# A nanobody against the helical face of exodeoxyribonuclease 7 small subunit

A tyrosine sits in the middle of this binding site, offering a ring for hydrophobic contact and a hydroxyl for hydrogen bonding. It belongs to the small subunit of exodeoxyribonuclease 7 from Chloroflexota, the target of a 126-residue nanobody. All structures and binding effects described here were computed, and only experiments could confirm them.

Target sequence: MSAEPESYEVLYARLQEIVRHLEAGELPLAEAMARYEEGVALSRRCRSLLDAAALRVTHIANPTAAE

Starting nanobody: EVQLVESGGGLVQAGDSLRLSCTASGRTFSIILTAWFRQAPGKEREFVSVISSRNGRTDYADSVRGRFSISADSAKNTVYLQMNSLKPEDTAVYYCAVFVRDSYSTDPVDALDIHWGQGTQVTVSS

Backbone model:
């Protein structure tokens, strides 16, 4: 059994929530900055997971691109 | 990519004033917040001040409230930090940061970013 504490879907949903709260525009400035920092970190993790998944699919589907 | 240039640092005496500038250039993004942070030797980076491009709201760390003032000149893409009544404990490298929203993207993965300047040294001698 594989436990994924930070699945792409969970991270993406959290990121969507952060963007929605920031776009509502009512956060105190200190909280808005903290939400931005969290959102950027989540974005980087989402991209990292997507890149890792794309590389694995490429290896399986196209063995000549094994790098 | 947004590029930031800080300027205005230097060596001054306690009680003096300095004005720091942070000028943004580069790709088209909506800058939502611009903030100043500082880092003294042997200490962690700390928040100094922030201004919202959206409505002009500002906030300050308690240690600088009443002495420092943040303002913006949108025509020059520049944010200023006016530092009055400087104290030796204000000695630090001062960094500006811009909090941006990519208005082209509907994908939250691409929506948010933070860009940091390289920093400008402020030294206040007693």
């Amino acid at each position: 059994m594989s436990a994924e504490p930070e699945s792409y879907e969970v991270l993406y949903a959290r990121l969507q929530e952060i963007v929605r709260h920031l776009e509502a525009g009512e956060l105190p400035l200190a909280e808005a900055m903290a939400r931005y920092e969290e959102g950027v970190a989540l974005s980087r993790r989402c991209r990292s997971l997507l890149d890792a998944a794309a590389l694995r699919v490429t290896h399986i589907a196209n063995p000549t691109a094994a790098e | 990519e947004v590029q930031l240039v800080e300027s205005g640092g230097g060596l001054v005496q306690a009680g003096d004033s300095l004005r720091l500038s942070c000028t943004a250039s580069g790709r088209t993004f909506s800058i939502i917040l611009t903030a100043w942070f500082r880092q003294a030797p042997g200490k962690e980076r700390e928040f100094v001040s922030v201004i919202s491009s959206r409505n002009g709201r500002t906030d300050y760390a308690d240690s600088v409230r009443g002495r420092f003032s943040i303002s913006a000149d949108s025509a020059k893409n520049t944010v200023y930090l006016q530092m009055n009544s400087l104290k030796p404990e204000d000695t630090a490298v001062y960094y500006c940061a811009v909090f941006v929203r990519d208005s082209y993207s509907t994908d939250p993965v691409d929506a948010l970013d933070i860009h940091w300047g390289q920093g400008t040294q402020v030294t206040v001698s007693s």

Numbering runs sequentially along each chain, without an antibody scheme. In the starting model, the central tyrosine, target Tyr36, met the nanobody's CDR1 and CDR3 loops. CDR3 also reached across the target's helices to Tyr12, Glu23 and Arg47, while CDR2 lay against target Leu29 and Met33.

Each mutant carried one change to the nanobody and was compared with the parent, the best design up to that point. A change was carried forward only if it improved on the parent.

## The CDR3 core and the CDR2 edge

The first mutant changed Leu112 to Ser in CDR3, where the leucine had nestled among target Val19, Leu22, Tyr36 and Gly39. Predicted affinity decreased sharply. The mutant could not be placed reliably on the target, probably because a small polar side chain cannot fill this hydrophobic hollow.

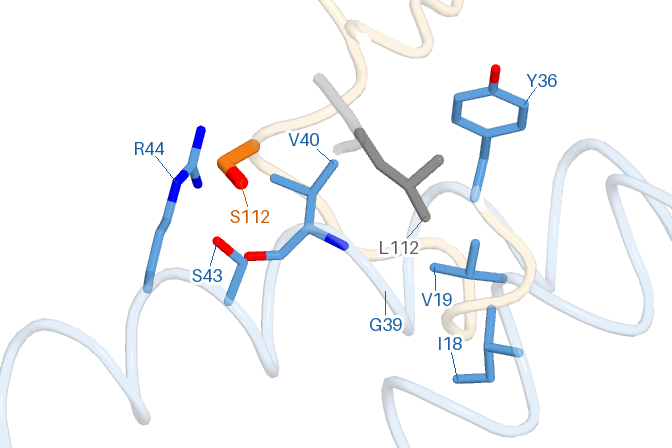
Leu112 to Ser, overlaid on the parent's pose near target Val19, Tyr36 and Gly39, with the old side chain gray, the new one orange and target residues blue. Dashes in these pictures mark polar contacts in a single prediction; a bond that most other predictions lack is treated as absent in the text.

Next door, Ala111 only grazed target Val19. Changing Ala111 to Gly gave a poorer predicted binder. Glycine made no lasting contact, and the nanobody's Pro108 and Leu112 lost touch with target Gln16 and Leu22, respectively. The added backbone freedom may have loosened the loop.

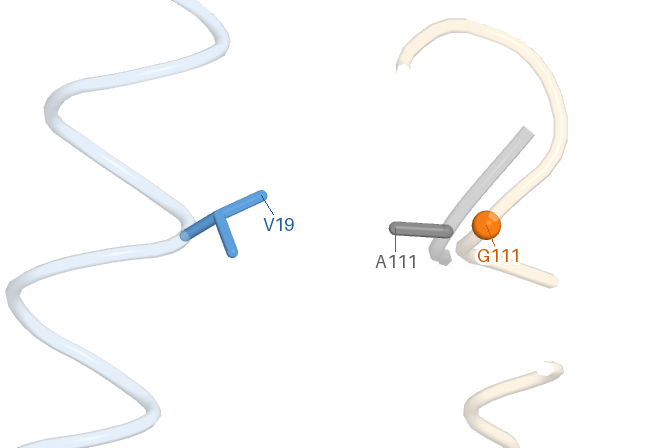
Ala111 to Gly, beside target Val19.

In CDR2, Asp59 to Tyr replaced a residue that just brushed target Leu29. The mutant underperformed badly in silico, and no dependable binding arrangement emerged. The ring may have been too bulky, although so faint an original contact does little to explain the result.

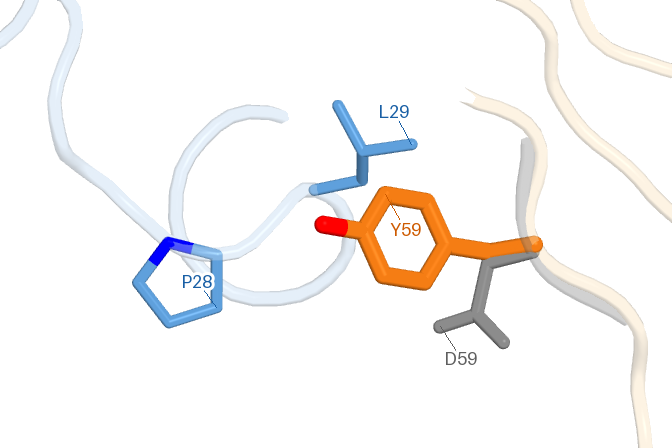
Asp59 to Tyr, overlaid on the parent's pose near target Pro28 and Leu29.

## CDR1 and the CDR3 contacts around target Tyr12

Leu33 of CDR1 rested against target Met33. The change of Leu33 to Phe was predicted to be highly damaging. The ring reached target Leu29, Ala32 and Tyr36 as well as Met33, but nanobody Arg57 lost its contact with Leu29. An aromatic side chain may have crowded a surface that its neighbours already covered.

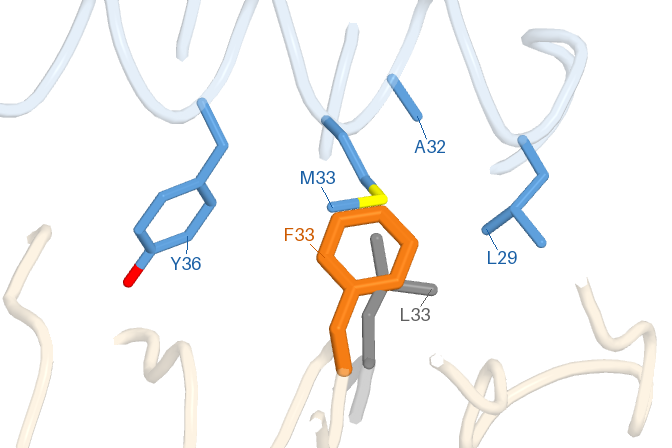
Leu33 to Phe, among target Leu29, Ala32, Met33 and Tyr36.

Pro108 to Leu altered a CDR3 residue lying against target Tyr12, Leu15 and Gln16. This mutant was inferior by the score. Leucine kept those partners and added target Val19, but the hydrogen bond from nanobody Asp107 to Tyr12 disappeared, as did the contact of nanobody Val109 with Leu15. Disturbing these neighbours probably cost more than the new contact returned.

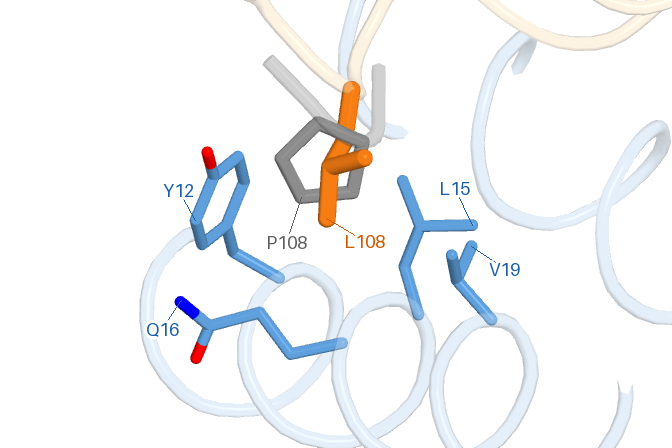
Pro108 to Leu, with target Tyr12, Leu15, Gln16 and Val19.

Back in CDR1, Ile32 leaned on target Tyr36. With Ile32 to Tyr, predicted affinity fell steeply. The new ring touched target Leu22 and Tyr36 and hydrogen-bonded to Glu23. Nanobody Arg54 gained a hydrogen bond to the Glu23 backbone, while Arg57 left target Leu29. These mostly attractive contacts do not explain the drop, though making room for the ring may have shifted the nanobody.

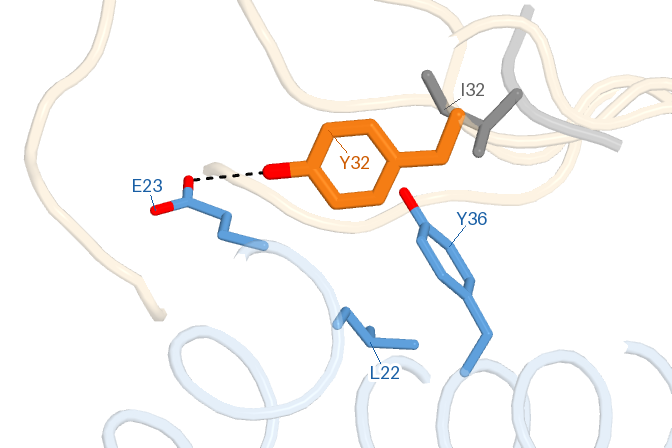
Ile32 to Tyr, near target Leu22, Glu23 and Tyr36.

Asp107 to Ile replaced the CDR3 residue that hydrogen-bonded to target Tyr12. It underperformed the parent in silico. Isoleucine, whose side chain cannot accept a hydrogen bond, hardly reached Tyr12. Nanobody Val109 also lost its backbone hydrogen bond to target Arg47, and Ile114 lost contact with target Tyr36, suggesting that the aspartate helped position the loop.

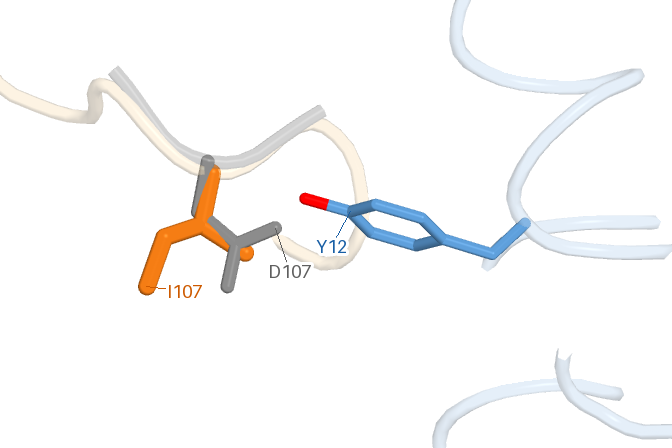
Asp107 to Ile, beside target Tyr12.

Pro108 to Trp put the largest side chain where proline had met target Tyr12, Leu15 and Gln16. The result was a much poorer predicted binder. Tryptophan kept Tyr12 and Gln16 but lost Leu15. Nanobody Leu112 traded target Leu22 for Leu15 and Val40, the backbone of Asp113 bonded to target Tyr36, and Val109 lost its backbone bond to target Arg47. The double ring seems to have pushed CDR3 into a less favorable fit.

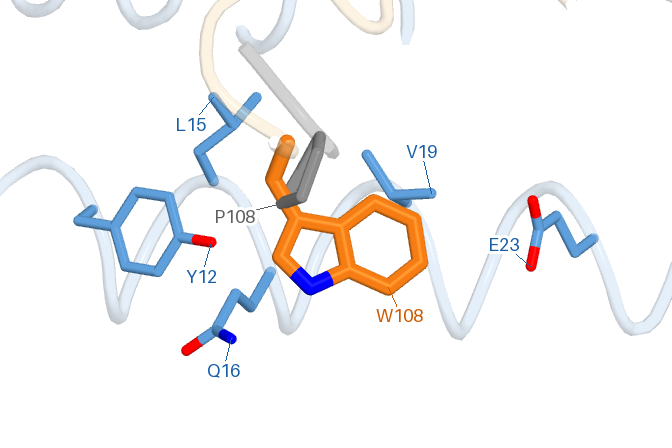
Pro108 to Trp, with target Tyr12, Leu15, Gln16, Val19 and Glu23.

## Along CDR3, from target Tyr12 to Val40

Leu112 to Lys returned to the residue enclosed by target Val19, Leu22, Tyr36 and Gly39. The change was predicted to be severely damaging, and the modelling again settled on no trustworthy complex. Lysine has a long aliphatic stem, but burying its charged tip is costly. Together with serine, it suggests that this hollow needs a nonpolar occupant.

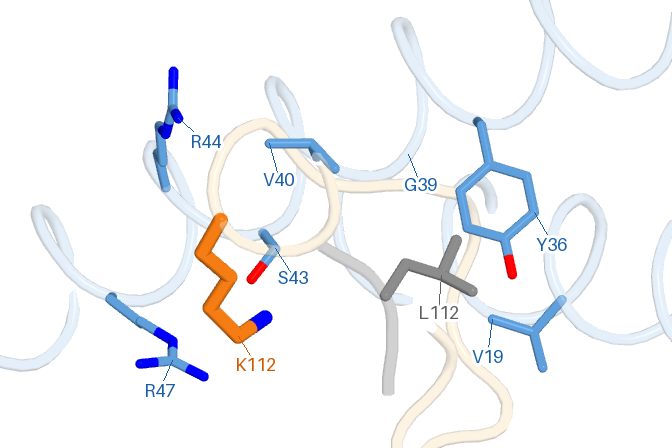
Leu112 to Lys, overlaid on the parent's pose near target Val19, Tyr36, Val40 and Ser43.

Asp107 to Val placed a shorter hydrophobic residue at the hydrogen bond to target Tyr12. Predicted affinity decreased. Valine only skimmed the tyrosine, and this time no other contacts were lost. The missing hydrogen bond is therefore the simplest explanation for both the valine and isoleucine results.

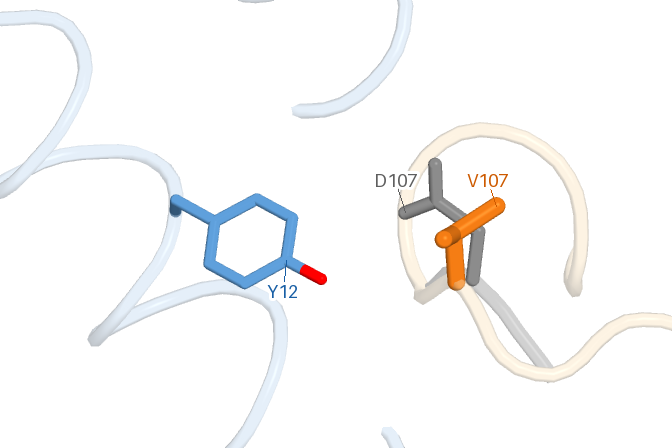
Asp107 to Val, beside target Tyr12.

Asp113 made only glancing contact with target Tyr36 and Val40. Asp113 to Gly outperformed the starting design in silico, and this mutant became the parent. Glycine touched the same residues just as lightly, so the contacts offer no explanation. Removing a charge or relaxing the backbone could have helped in this background.

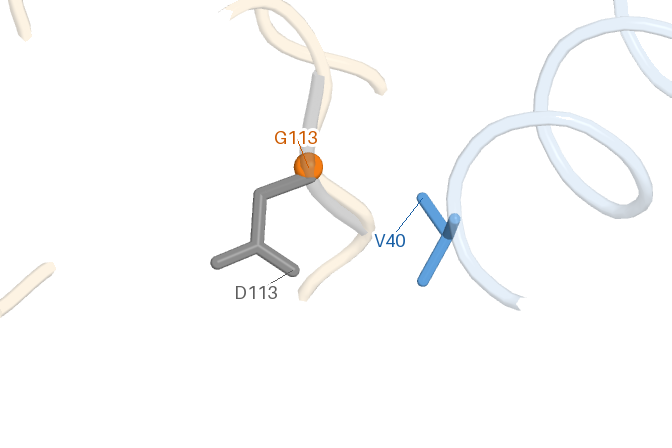
Asp113 to Gly, near target Val40.

## Around target Tyr36

On the new parent, Ile32 to Ser changed the CDR1 residue resting on target Tyr36. This was predicted to be advantageous, and the parent now carried both Ser32 and Gly113. Serine hydrogen-bonded to Tyr36, and nanobody Leu33 gained contact with that ring, although Ala111 slipped away from target Val19. A smaller side chain may have let CDR1 settle closer.

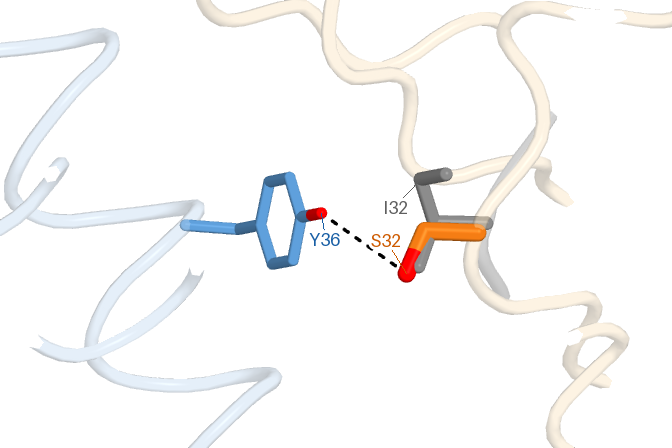
Ile32 to Ser, beside target Tyr36.

Ser32 to Val then replaced the hydroxyl that bonded to target Tyr36. The mutant was level with the parent by the score, so serine stayed. Valine scarcely touched Tyr36, implying that the hydrogen bond was dispensable. Small size better accounts for the series: serine and valine were comparable, isoleucine was less favorable and tyrosine much less so.

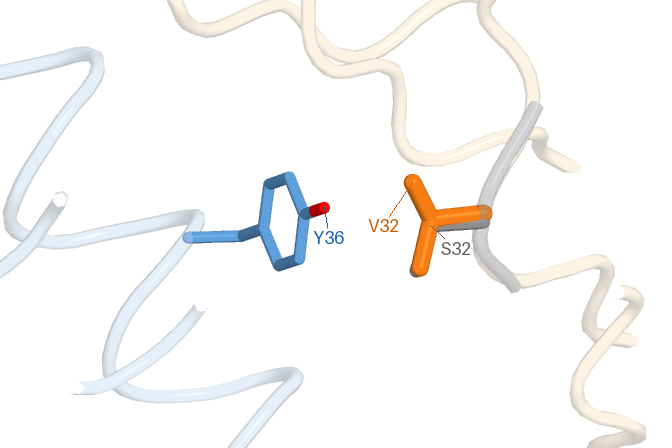
Ser32 to Val, beside target Tyr36.

Gly113 to Asp restored the original residue at the light contact with target Tyr36 and Val40. Predicted affinity was essentially unchanged, and glycine was retained. Aspartate made the same faint contacts, while nanobody Arg101 lost its salt bridge to target Glu23. With Ser32 present, glycine's earlier advantage was no longer evident, so it may have been small or dependent on context.

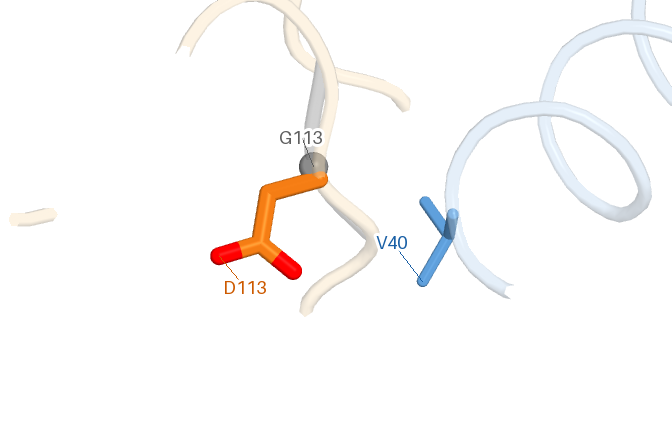
Gly113 to Asp, near target Val40.

Leu33 now lay against target Ala32, Met33 and Tyr36. Changing Leu33 to Tyr produced a poorer predicted binder. Tyrosine kept Ala32 and Tyr36 and reached target Leu29, but gave up Met33. As with phenylalanine, a rigid ring apparently suited this spot less well than a branched aliphatic side chain.

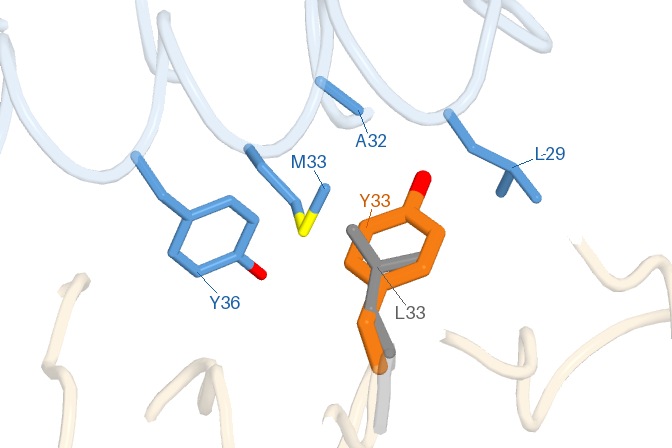
Leu33 to Tyr, among target Leu29, Ala32, Met33 and Tyr36.

## The target helix from Tyr12 to Glu23

In the parent, Arg54 of CDR2 hydrogen-bonded to the backbone of target Glu23. Arg54 to Phe was predicted to be tolerated, but brought no gain and was not kept. Phenylalanine found no stable partner, so the arginine's bond at this edge probably contributed little.

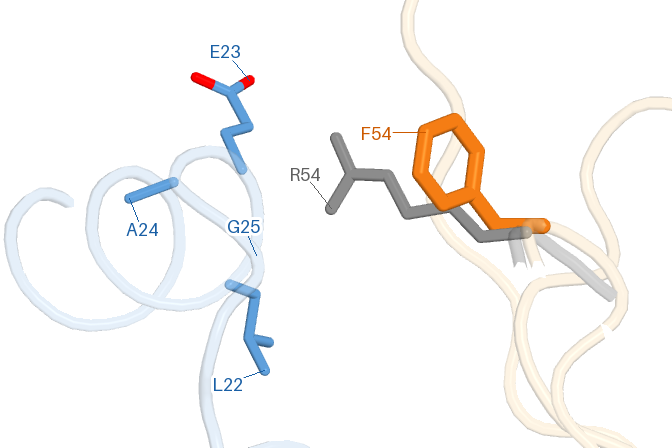
Arg54 to Phe, near target Leu22, Glu23, Ala24 and Gly25.

Ala111 to Arg lengthened a CDR3 side chain that had been only marginally in contact with target Val19. The mutant matched the parent in silico, and alanine remained. Arginine laid its stem against Val19 and formed a salt bridge with target Glu23. Exposed salt bridges often yield little because both charges must shed water, and nanobody Arg101 already paired with this glutamate in the parent.

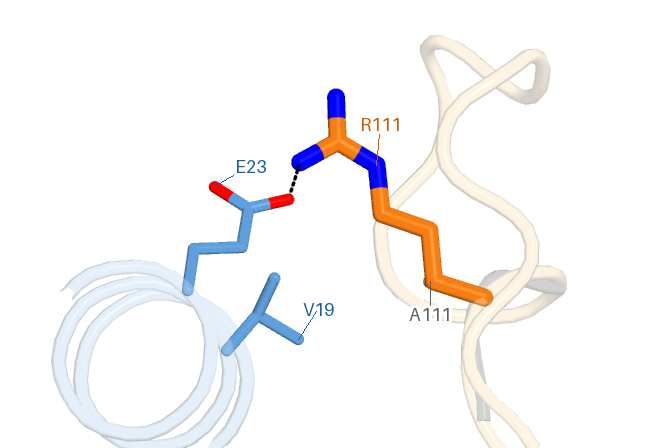
Ala111 to Arg, with target Val19 and Glu23.

Pro108 to Tyr revisited the proline against target Tyr12, Leu15 and Gln16. It was neither a better nor a poorer predicted binder, so proline stayed. Tyrosine retained those partners, reached target Val19 and made a backbone hydrogen bond to Tyr12. Unlike leucine and tryptophan, it cost its neighbours no contacts, which may matter more here than size, although those mutants had a different parent.

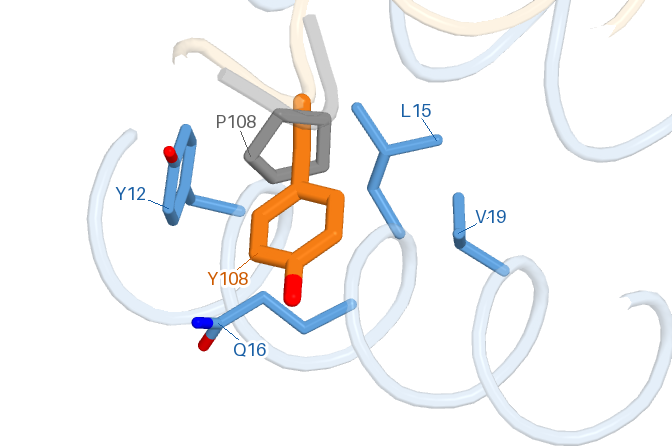
Pro108 to Tyr, with target Tyr12, Leu15, Gln16 and Val19.

## The whole interface

The best design carried Ile32 to Ser and Asp113 to Gly. It was a better predicted binder than the starting nanobody, with moderate confidence in its modelled interface.

Final nanobody: EVQLVESGGGLVQAGDSLRLSCTASGRTFSISLTAWFRQAPGKEREFVSVISSRNGRTDYADSVRGRFSISADSAKNTVYLQMNSLKPEDTAVYYCAVFVRDSYSTDPVDALGIHWGQGTQVTVSS

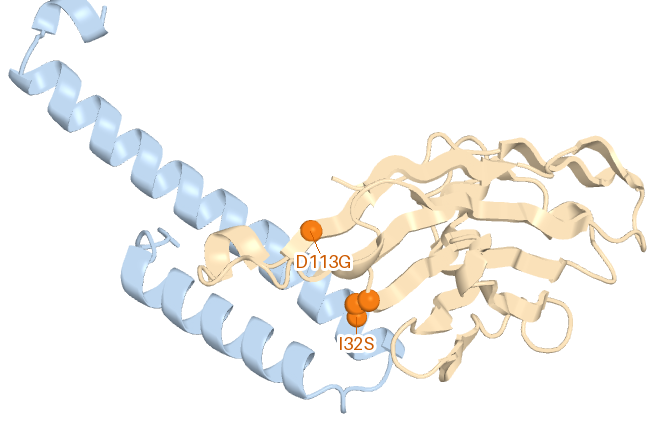
The final complex, with the target pale blue, the nanobody pale orange and the side chains that differ from the start as orange spheres.

The predictions favor a CDR3 with leucine at position 112, filling the hydrophobic hollow beside target Val19, Leu22 and Tyr36, and aspartate at 107, hydrogen-bonding to target Tyr12. Proline or tyrosine suits 108, and alanine or arginine suits 111. In CDR1, they favor a small residue at 32 and leucine at 33. Glycine at 113 is at most a conditional benefit.

Other nanobody contacts were modelled but never varied. Phe47, Val50 and Phe99 covered target Met33, Ile114 lay against target Tyr36, Glu37 and Val40, and Val109 and Asp110 engaged target Arg47.

The predictions argue against polar or charged residues at nanobody position 112, aliphatic ones at 107, glycine at 111, leucine or tryptophan at 108, and aromatic rings at 32, 33 and 59. On this target, they favor side chains that fit without displacing their neighbours over those that simply reach more residues.